# Mutational analysis of a minibinder against a Sesamum RNase H-like protein

A binder for this site has to cover a chemically mixed surface, with strands that intersperse hydrophobic side chains among polar groups, and a helical stretch rich in leucine and methionine. Burying the hydrophobic parts also risks stripping water from their polar neighbours. The target was a reverse transcriptase RNase H-like domain-containing protein from Sesamum, possibly only one domain of it, and the starting design was a 94-residue, three-helix minibinder.

Target sequence: MFALSSDNGAFAIYSDASKNGLGCVLIQNDKVITYASRQLKSYELNYPTHDLELAIVVFALKIWRHYLYGEKCEIYTDHKSLKYLFTHRKPNMRQRRWLELIKYYDLAINYHIGKANSVANTLSRKASRTLATMLARQLKALELEVV

Starting design: QTKIDFAKIIALIEASKLAVQLKDKIGKLAKKRIKRAIKAGASPKQQKKLVKKLRKKRKKFAKLLKKALRKLAKAVNGDDDDDDDFDDLFDDDD

Backbone model:
């Protein structure tokens, strides 16, 4: 936790769900408060993208329940499929269970303008690239890489 | 709209995912190295020593990943760190 939560600020969650993992960032008053991620479980590898998008929302609500219960929260995603689940689709049994959990929170789903391409635009500043390089160097320094 | 740069937020998410992936990869490589030592005839004492050594290195690596992610999050918040601050991640690896 990088910053203490304030009682009076609305929350925002940025999330990304993919086969590479589930990741999310919690923001209040334009400051990152915390972040979390996890690998997909084996049974999640077969989920369609929209189920993974719902799974990351459920993950975030569960780990940050103490911040979010009773508070307004805006969720930012680049996947329109979540809007369809709330408005136009017949949810399957898995989706229904998750949507019932979500009903206990005051959420607004927002679509942000996509960062669909260009790693240069997705990565900001040398700090991010330095982190990736340092992580790669640490893997080599541990001499665990095999052919 | 949020005032934080989207690109910085996405970079933090991707770095967090990468850190989890690297921890998993190193764990798998450590298991493979232990299996090779067993096949090469390592005694139970030698196996125990190798397990302890690899566990210590993996724990140290996890701490370095956590520190690096904290520095990135500070940069996202506008609490700029000097690029040289990432060099502290190697103090224990000399």

All structures and outcomes were computed, and none was measured in an assay. Each mutant was made from the current lead, initially the starting design, and compared with it. Residues belong to the binder unless labelled as the target's.

## 1. K3H, L12W and F90L

Predicted binding by the K3H/L12W/F90L mutant trailed far behind that of the current lead, and the mutations were discarded. K3, in the opening loop, had contacted target D30; L12, in helix 1, target V25, V32 and Y35; and F90, in helix 3, target M134 and R137. The mutant could not be placed reliably, so its contacts were unknown. Tryptophan may have crowded the strands, but no mutation could be blamed individually.

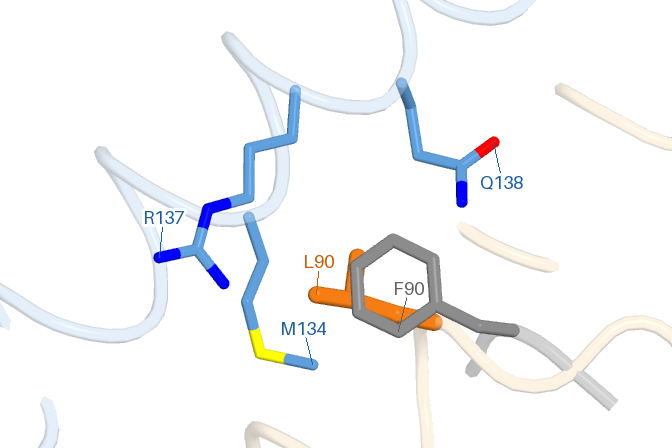
F90L near target M134, R137 and Q138, with the mutant laid onto the earlier pose (old side chain gray, new orange, target residues blue). In every panel, a dashed line is a polar contact in that particular model; the description keeps to bonds found in a majority of the models.

## 2. I4Q and L54H

I4Q and L54H seemed inconsequential for predicted binding and were not kept. Loop residue I4 had rested against target I27, D30 and K31, whereas glutamine retained only D30 and hydrogen-bonded to its backbone, perhaps an even exchange. In helix 2, L54 had no stable partner, and histidine merely grazed target L142.

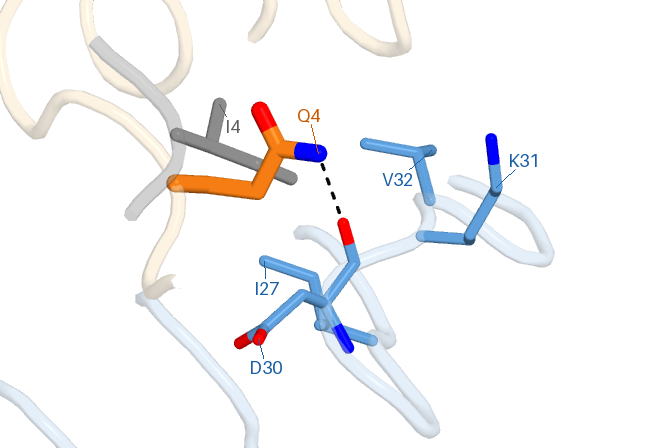
I4Q beside target I27, D30, K31 and V32.

## 3. V76R, F86Y and D93T

In the presence of V76R, F86Y and D93T, predicted binding was greatly diminished, and the lead stood. V76 in helix 2 had brushed target V32, and F86 in helix 3 had lain against target T130; neither replacement found a lasting partner, and loop position 93 had none in either form. N77 also lost its hydrogen bond to the backbone of target V32, so the long, charged arginine next door may have unsettled this region.

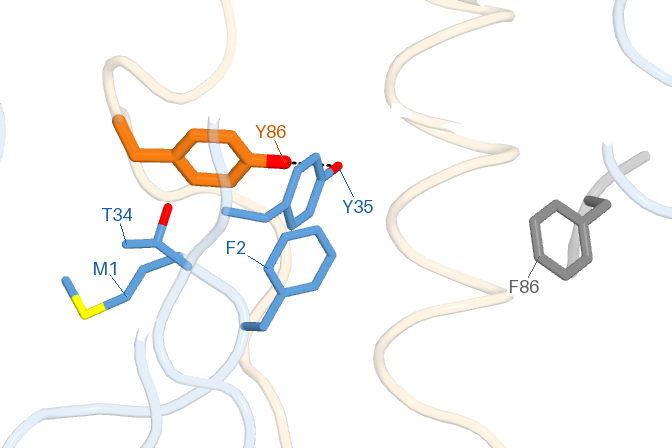
F86Y with target M1, F2, T34 and Y35, the old binder being laid onto the new pose.

## 4. A15F and V20Y

Once A15F and V20Y were introduced into helix 1, the modelled interaction weakened, and both were dropped. A15 had scarcely reached target L131, while phenylalanine engaged target A127, S128 and L131. Tyrosine added target R38 to the Q39 contact of V20. These added contacts did not explain the loss, although the rings may have been too bulky for the helix to seat well.

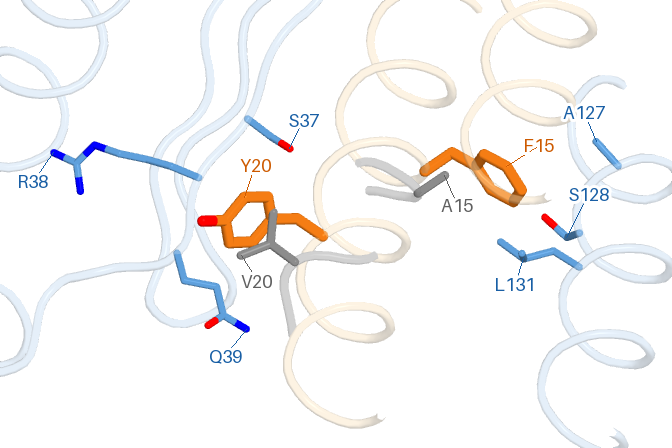
V20Y and A15F with target S37, R38, Q39, A127, S128 and L131.

## 5. T2D and S16A

The T2D/S16A mutant showed essentially unchanged predicted binding and was not adopted. Loop residue T2 had touched target Y14, whereas aspartate only skimmed target D30. In helix 1, alanine gave up the hydrogen bonds between S16 and target S37. These bonds were apparently dispensable, unless new contacts from R33 and K57 to the target's C-terminal region compensated.

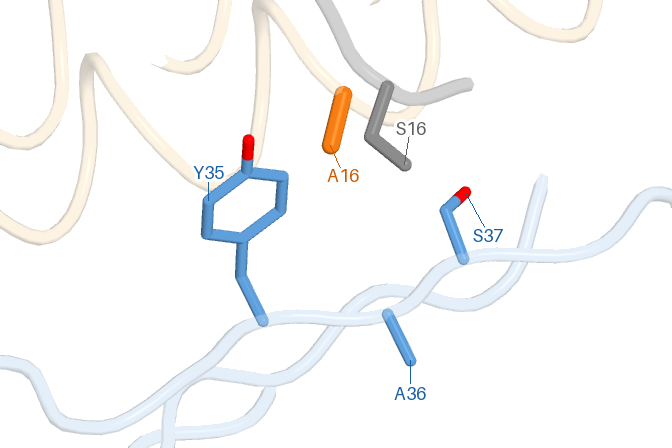
S16A beside target Y35, A36 and S37.

## 6. A11S and S16M

Computed binding by the A11S/S16M mutant fell below that of the current lead, which was retained. Position 11, in helix 1, shifted from target L123 to S124. Methionine replaced the hydrogen bonds to target S37 with packing against target G23, Y35, A36 and S37, while L12 and K17 lost strand contacts. Since alanine had been tolerated at position 16, crowding was a likelier cause than the missing hydroxyl, though A11S may have contributed.

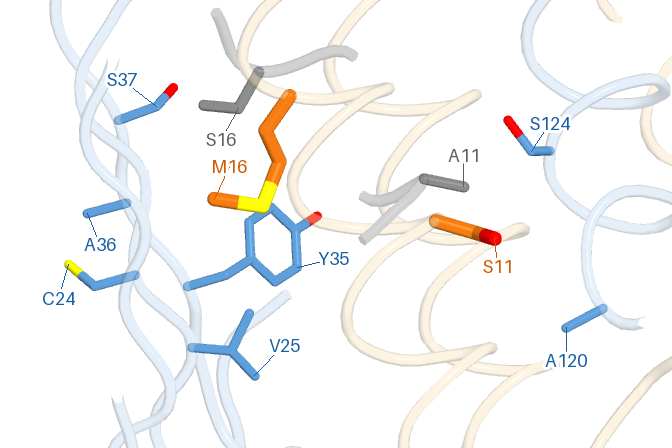
S16M and A11S with target C24, V25, Y35, A36, S37, A120 and S124.

## 7. I10M and K32R

I10M and K32R, both in helix 1, proved favorable to predicted binding, and this mutant became the current lead. I10 had made no persistent contact, but the longer, more flexible methionine reached target D16. Position 32 stayed clear of the target as either lysine or arginine. The methionine contact offered a possible explanation, although the mutations were not tested separately.

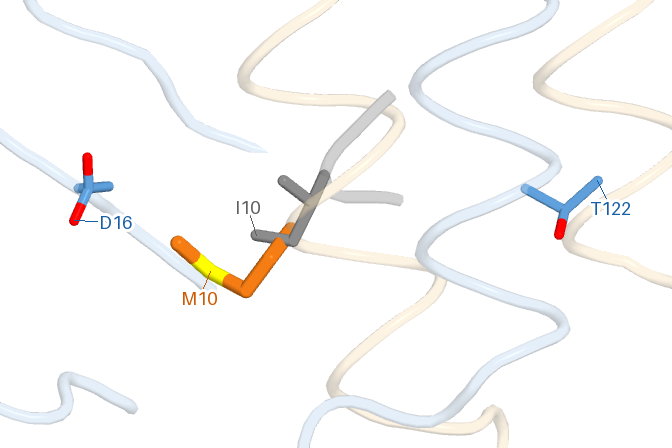
I10M with target D16 and T122.

## 8. I26V, L29K and K66R

With I26V, L29K and K66R present, modelled binding appeared unaffected, and none was carried forward. In helix 1, I26 had packed against target L135, Q138 and L142, and L29 against target L139 and L144. Valine only grazed target L139, and lysine lost contact. Position 66, in helix 2, remained marginal to target Y35. The contacts did not explain why so much hydrophobic packing could be spared.

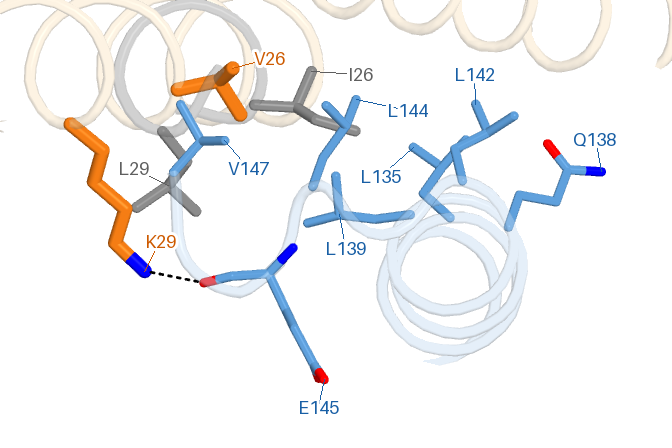
I26V and L29K with target L135, Q138, L139, L142, L144, E145 and V147.

## 9. A11R, D24N and K25V

After A11R, D24N and K25V were introduced into helix 1, the predicted interaction weakened, leaving the lead in place. Arginine met target S124, as alanine had in this lead. N24 added a hydrogen bond to target Q39, but V20 lost its contacts with target R38 and Q39, and V25 lost the lysine's slight contact with target L135. Both substitutions of A11 thus occurred in poorer mutants, suggesting a preference for alanine without establishing one.

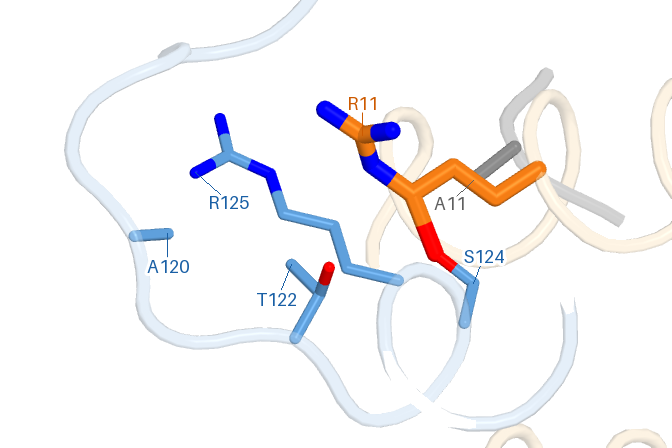
A11R with target A120, T122, S124 and R125.

## 10. I13N, L29V and R70D

The I13N/L29V/R70D mutant showed better predicted binding and became the current lead. In helix 1, asparagine kept the contacts of I13 with target Y14, G23 and V25, and its amide added hydrogen bonds to the backbone of target G23 and C24. V29 kept target L139 and exchanged L144 for L142. In helix 2, D70 added a side-chain hydrogen bond to target Y35 alongside the existing backbone one. These polar pairings plausibly drove the gain, which came despite M10 losing target D16, but no mutation was isolated.

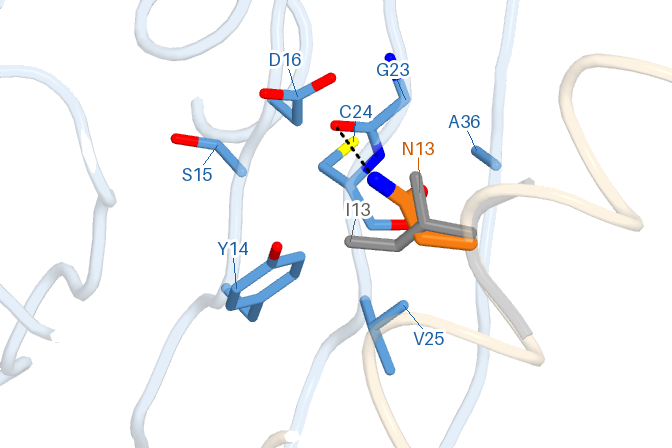
I13N with target Y14, S15, D16, G23, C24, V25 and A36.

## 11. T2K, I9V and F86I

Predicted binding by the T2K/I9V/F86I mutant resembled that of the current lead, which was kept. Position 2 remained peripheral to target D30. In helix 1, the smaller V9 preserved the packing of I9 against target Y14, V25 and I27. I86 surrendered the phenylalanine's contacts with target K126 and T130, suggesting that the ring was not essential.

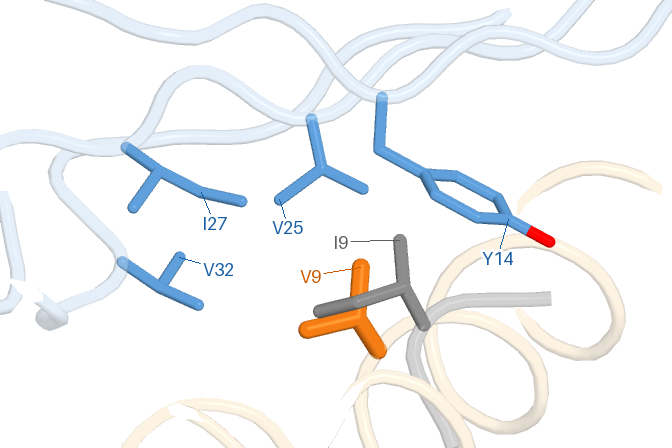
I9V against target Y14, V25, I27 and V32.

## 12. Q46V, K53R and D84T

Q46V, K53R and D84T seemed immaterial to computed binding and were set aside. In helix 2, either residue at position 46 touched target V147. Where K53 had simply lain against target E145, arginine formed a salt bridge and hydrogen-bonded to the backbone of target V146. Position 84, in helix 3, stayed marginal. Bonds to the target's terminal loop may have been too exposed to water to add much.

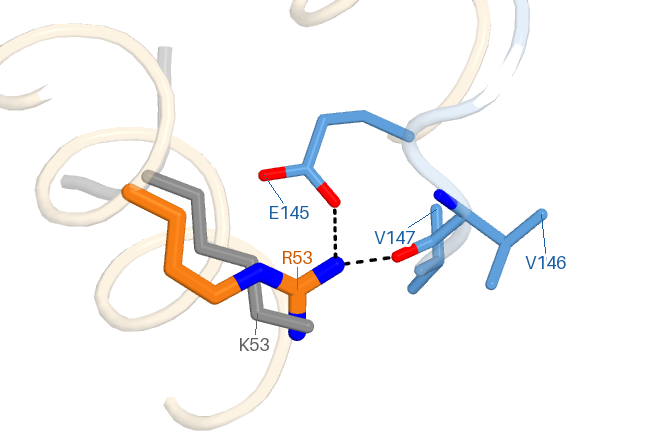
K53R with target E145, V146 and V147.

## 13. K8R, M10E and A30V

In the presence of K8R, M10E and A30V, all in helix 1, predicted binding appeared unaltered, and the lead was unchanged. K8 had packed against target V119, A120 and L123, whereas arginine only brushed L123. Glutamate replaced a methionine that now scarcely touched target Y14, and lay near the like-charged target D78. V30 met target L142 more fully than alanine had, possibly offsetting these changes.

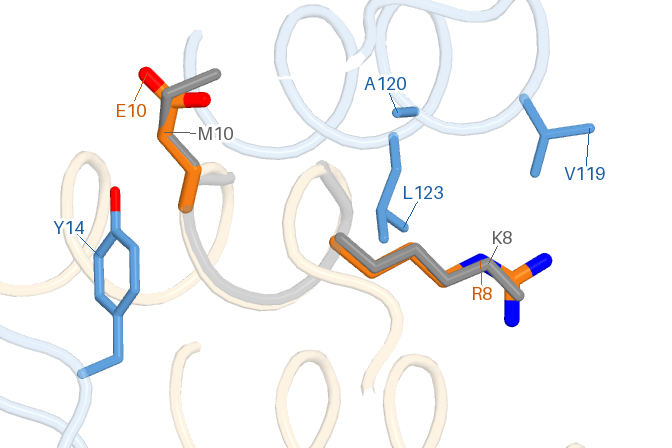
K8R and M10E with target Y14, V119, A120 and L123.

## 14. L64K and L72V

Once L64K and L72V were placed in helix 2, the modelled interaction persisted at about the same strength, and neither was retained. Position 64 only skirted target M134 in either form, which probably explained its tolerance of charge. V72 preserved the leucine's hydrophobic contact with target L123, which gained A75 as a partner and lost K8.

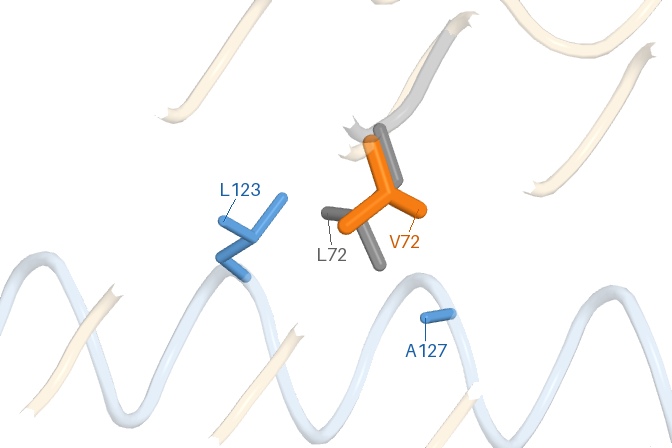
L72V with target L123 and A127.

## 15. K8L and K57G

The K8L/K57G mutant showed no appreciable change in predicted binding and was not adopted. Leucine kept the contacts of K8 with target V119 and A120, though not L123. In helix 2, glycine retained the backbone hydrogen bond to target Q138 but lost the packing against target L142 and the salt bridge with target E145. Charge pairing there again appeared to matter little.

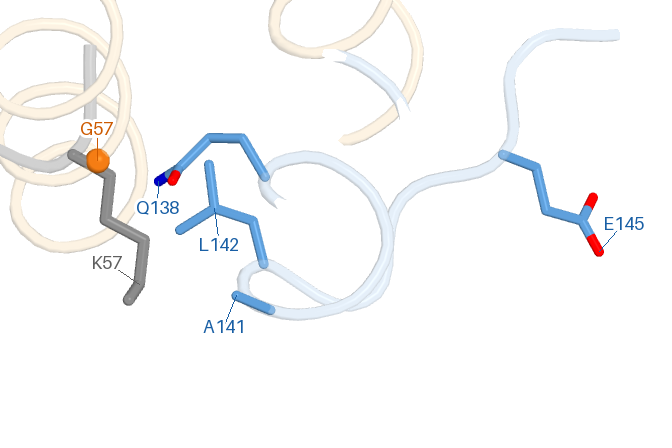
K57G with target Q138, A141, L142 and E145.

## 16. T2K and I9V

Modelled binding by the T2K/I9V mutant was comparable to that of the current lead, which remained in place. K2 stayed at the fringe of target D30, and V9 again covered target Y14, V25 and I27. Because mutant 11 differed only by F86I and fared similarly, that mutation too appeared to be tolerated.

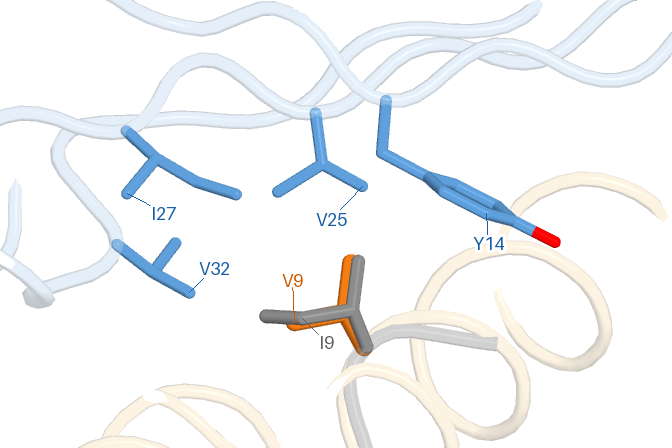
I9V beside target Y14, V25, I27 and V32.

## The resulting design and the preferences of the site

The best design was mutant 10, which carried I10M, K32R, I13N, L29V and R70D. Its interface was modelled with confidence, and its predicted binding far surpassed that of the starting design.

Final sequence: QTKIDFAKIMALNEASKLAVQLKDKIGKVAKRRIKRAIKAGASPKQQKKLVKKLRKKRKKFAKLLKKALDKLAKAVNGDDDDDDDFDDLFDDDD

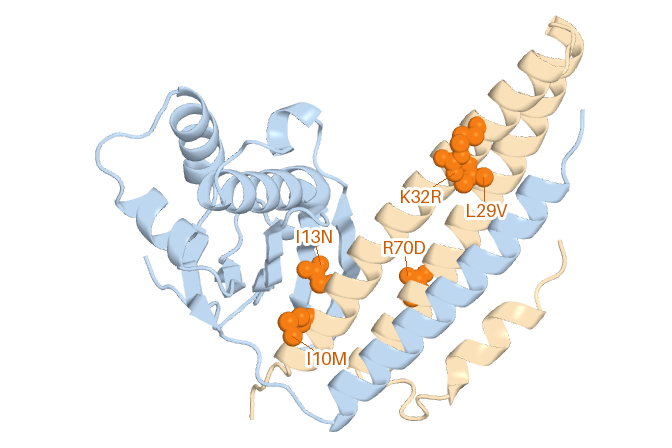
The final complex, with the target pale blue, the binder pale orange and the side chains that differ from the start as orange spheres.

The predictions favored helix 1 lying across the target's strands, with aromatic F6 on target Y14, isoleucine or valine at position 9, and L12 against target V25, V32 and Y35. Within this packing they favored short polar side chains with defined partners: N13 for the backbone of target G23 and C24, and D70 for target Y35. K17, paired with target D16, and N77, bonded to the backbone of target V32, also held this face but were never varied.

On the target's helical surface, the model placed hydrophobic L18, L22, I26, V29, F61 and F90 along target L131 to L142. Positions 26, 29, 72 and 86 tolerated smaller side chains, and salt bridges to target E145 brought no evident predicted advantage.

The predictions disfavored mutants that added bulk at positions 11, 12, 15, 16 or 20, or that combined V76R with F86Y and D93T. Although these mutations were only tested in groups, the pattern favored compact side chains along the contact face of helix 1, with polar groups placed where the target could hydrogen-bond to them.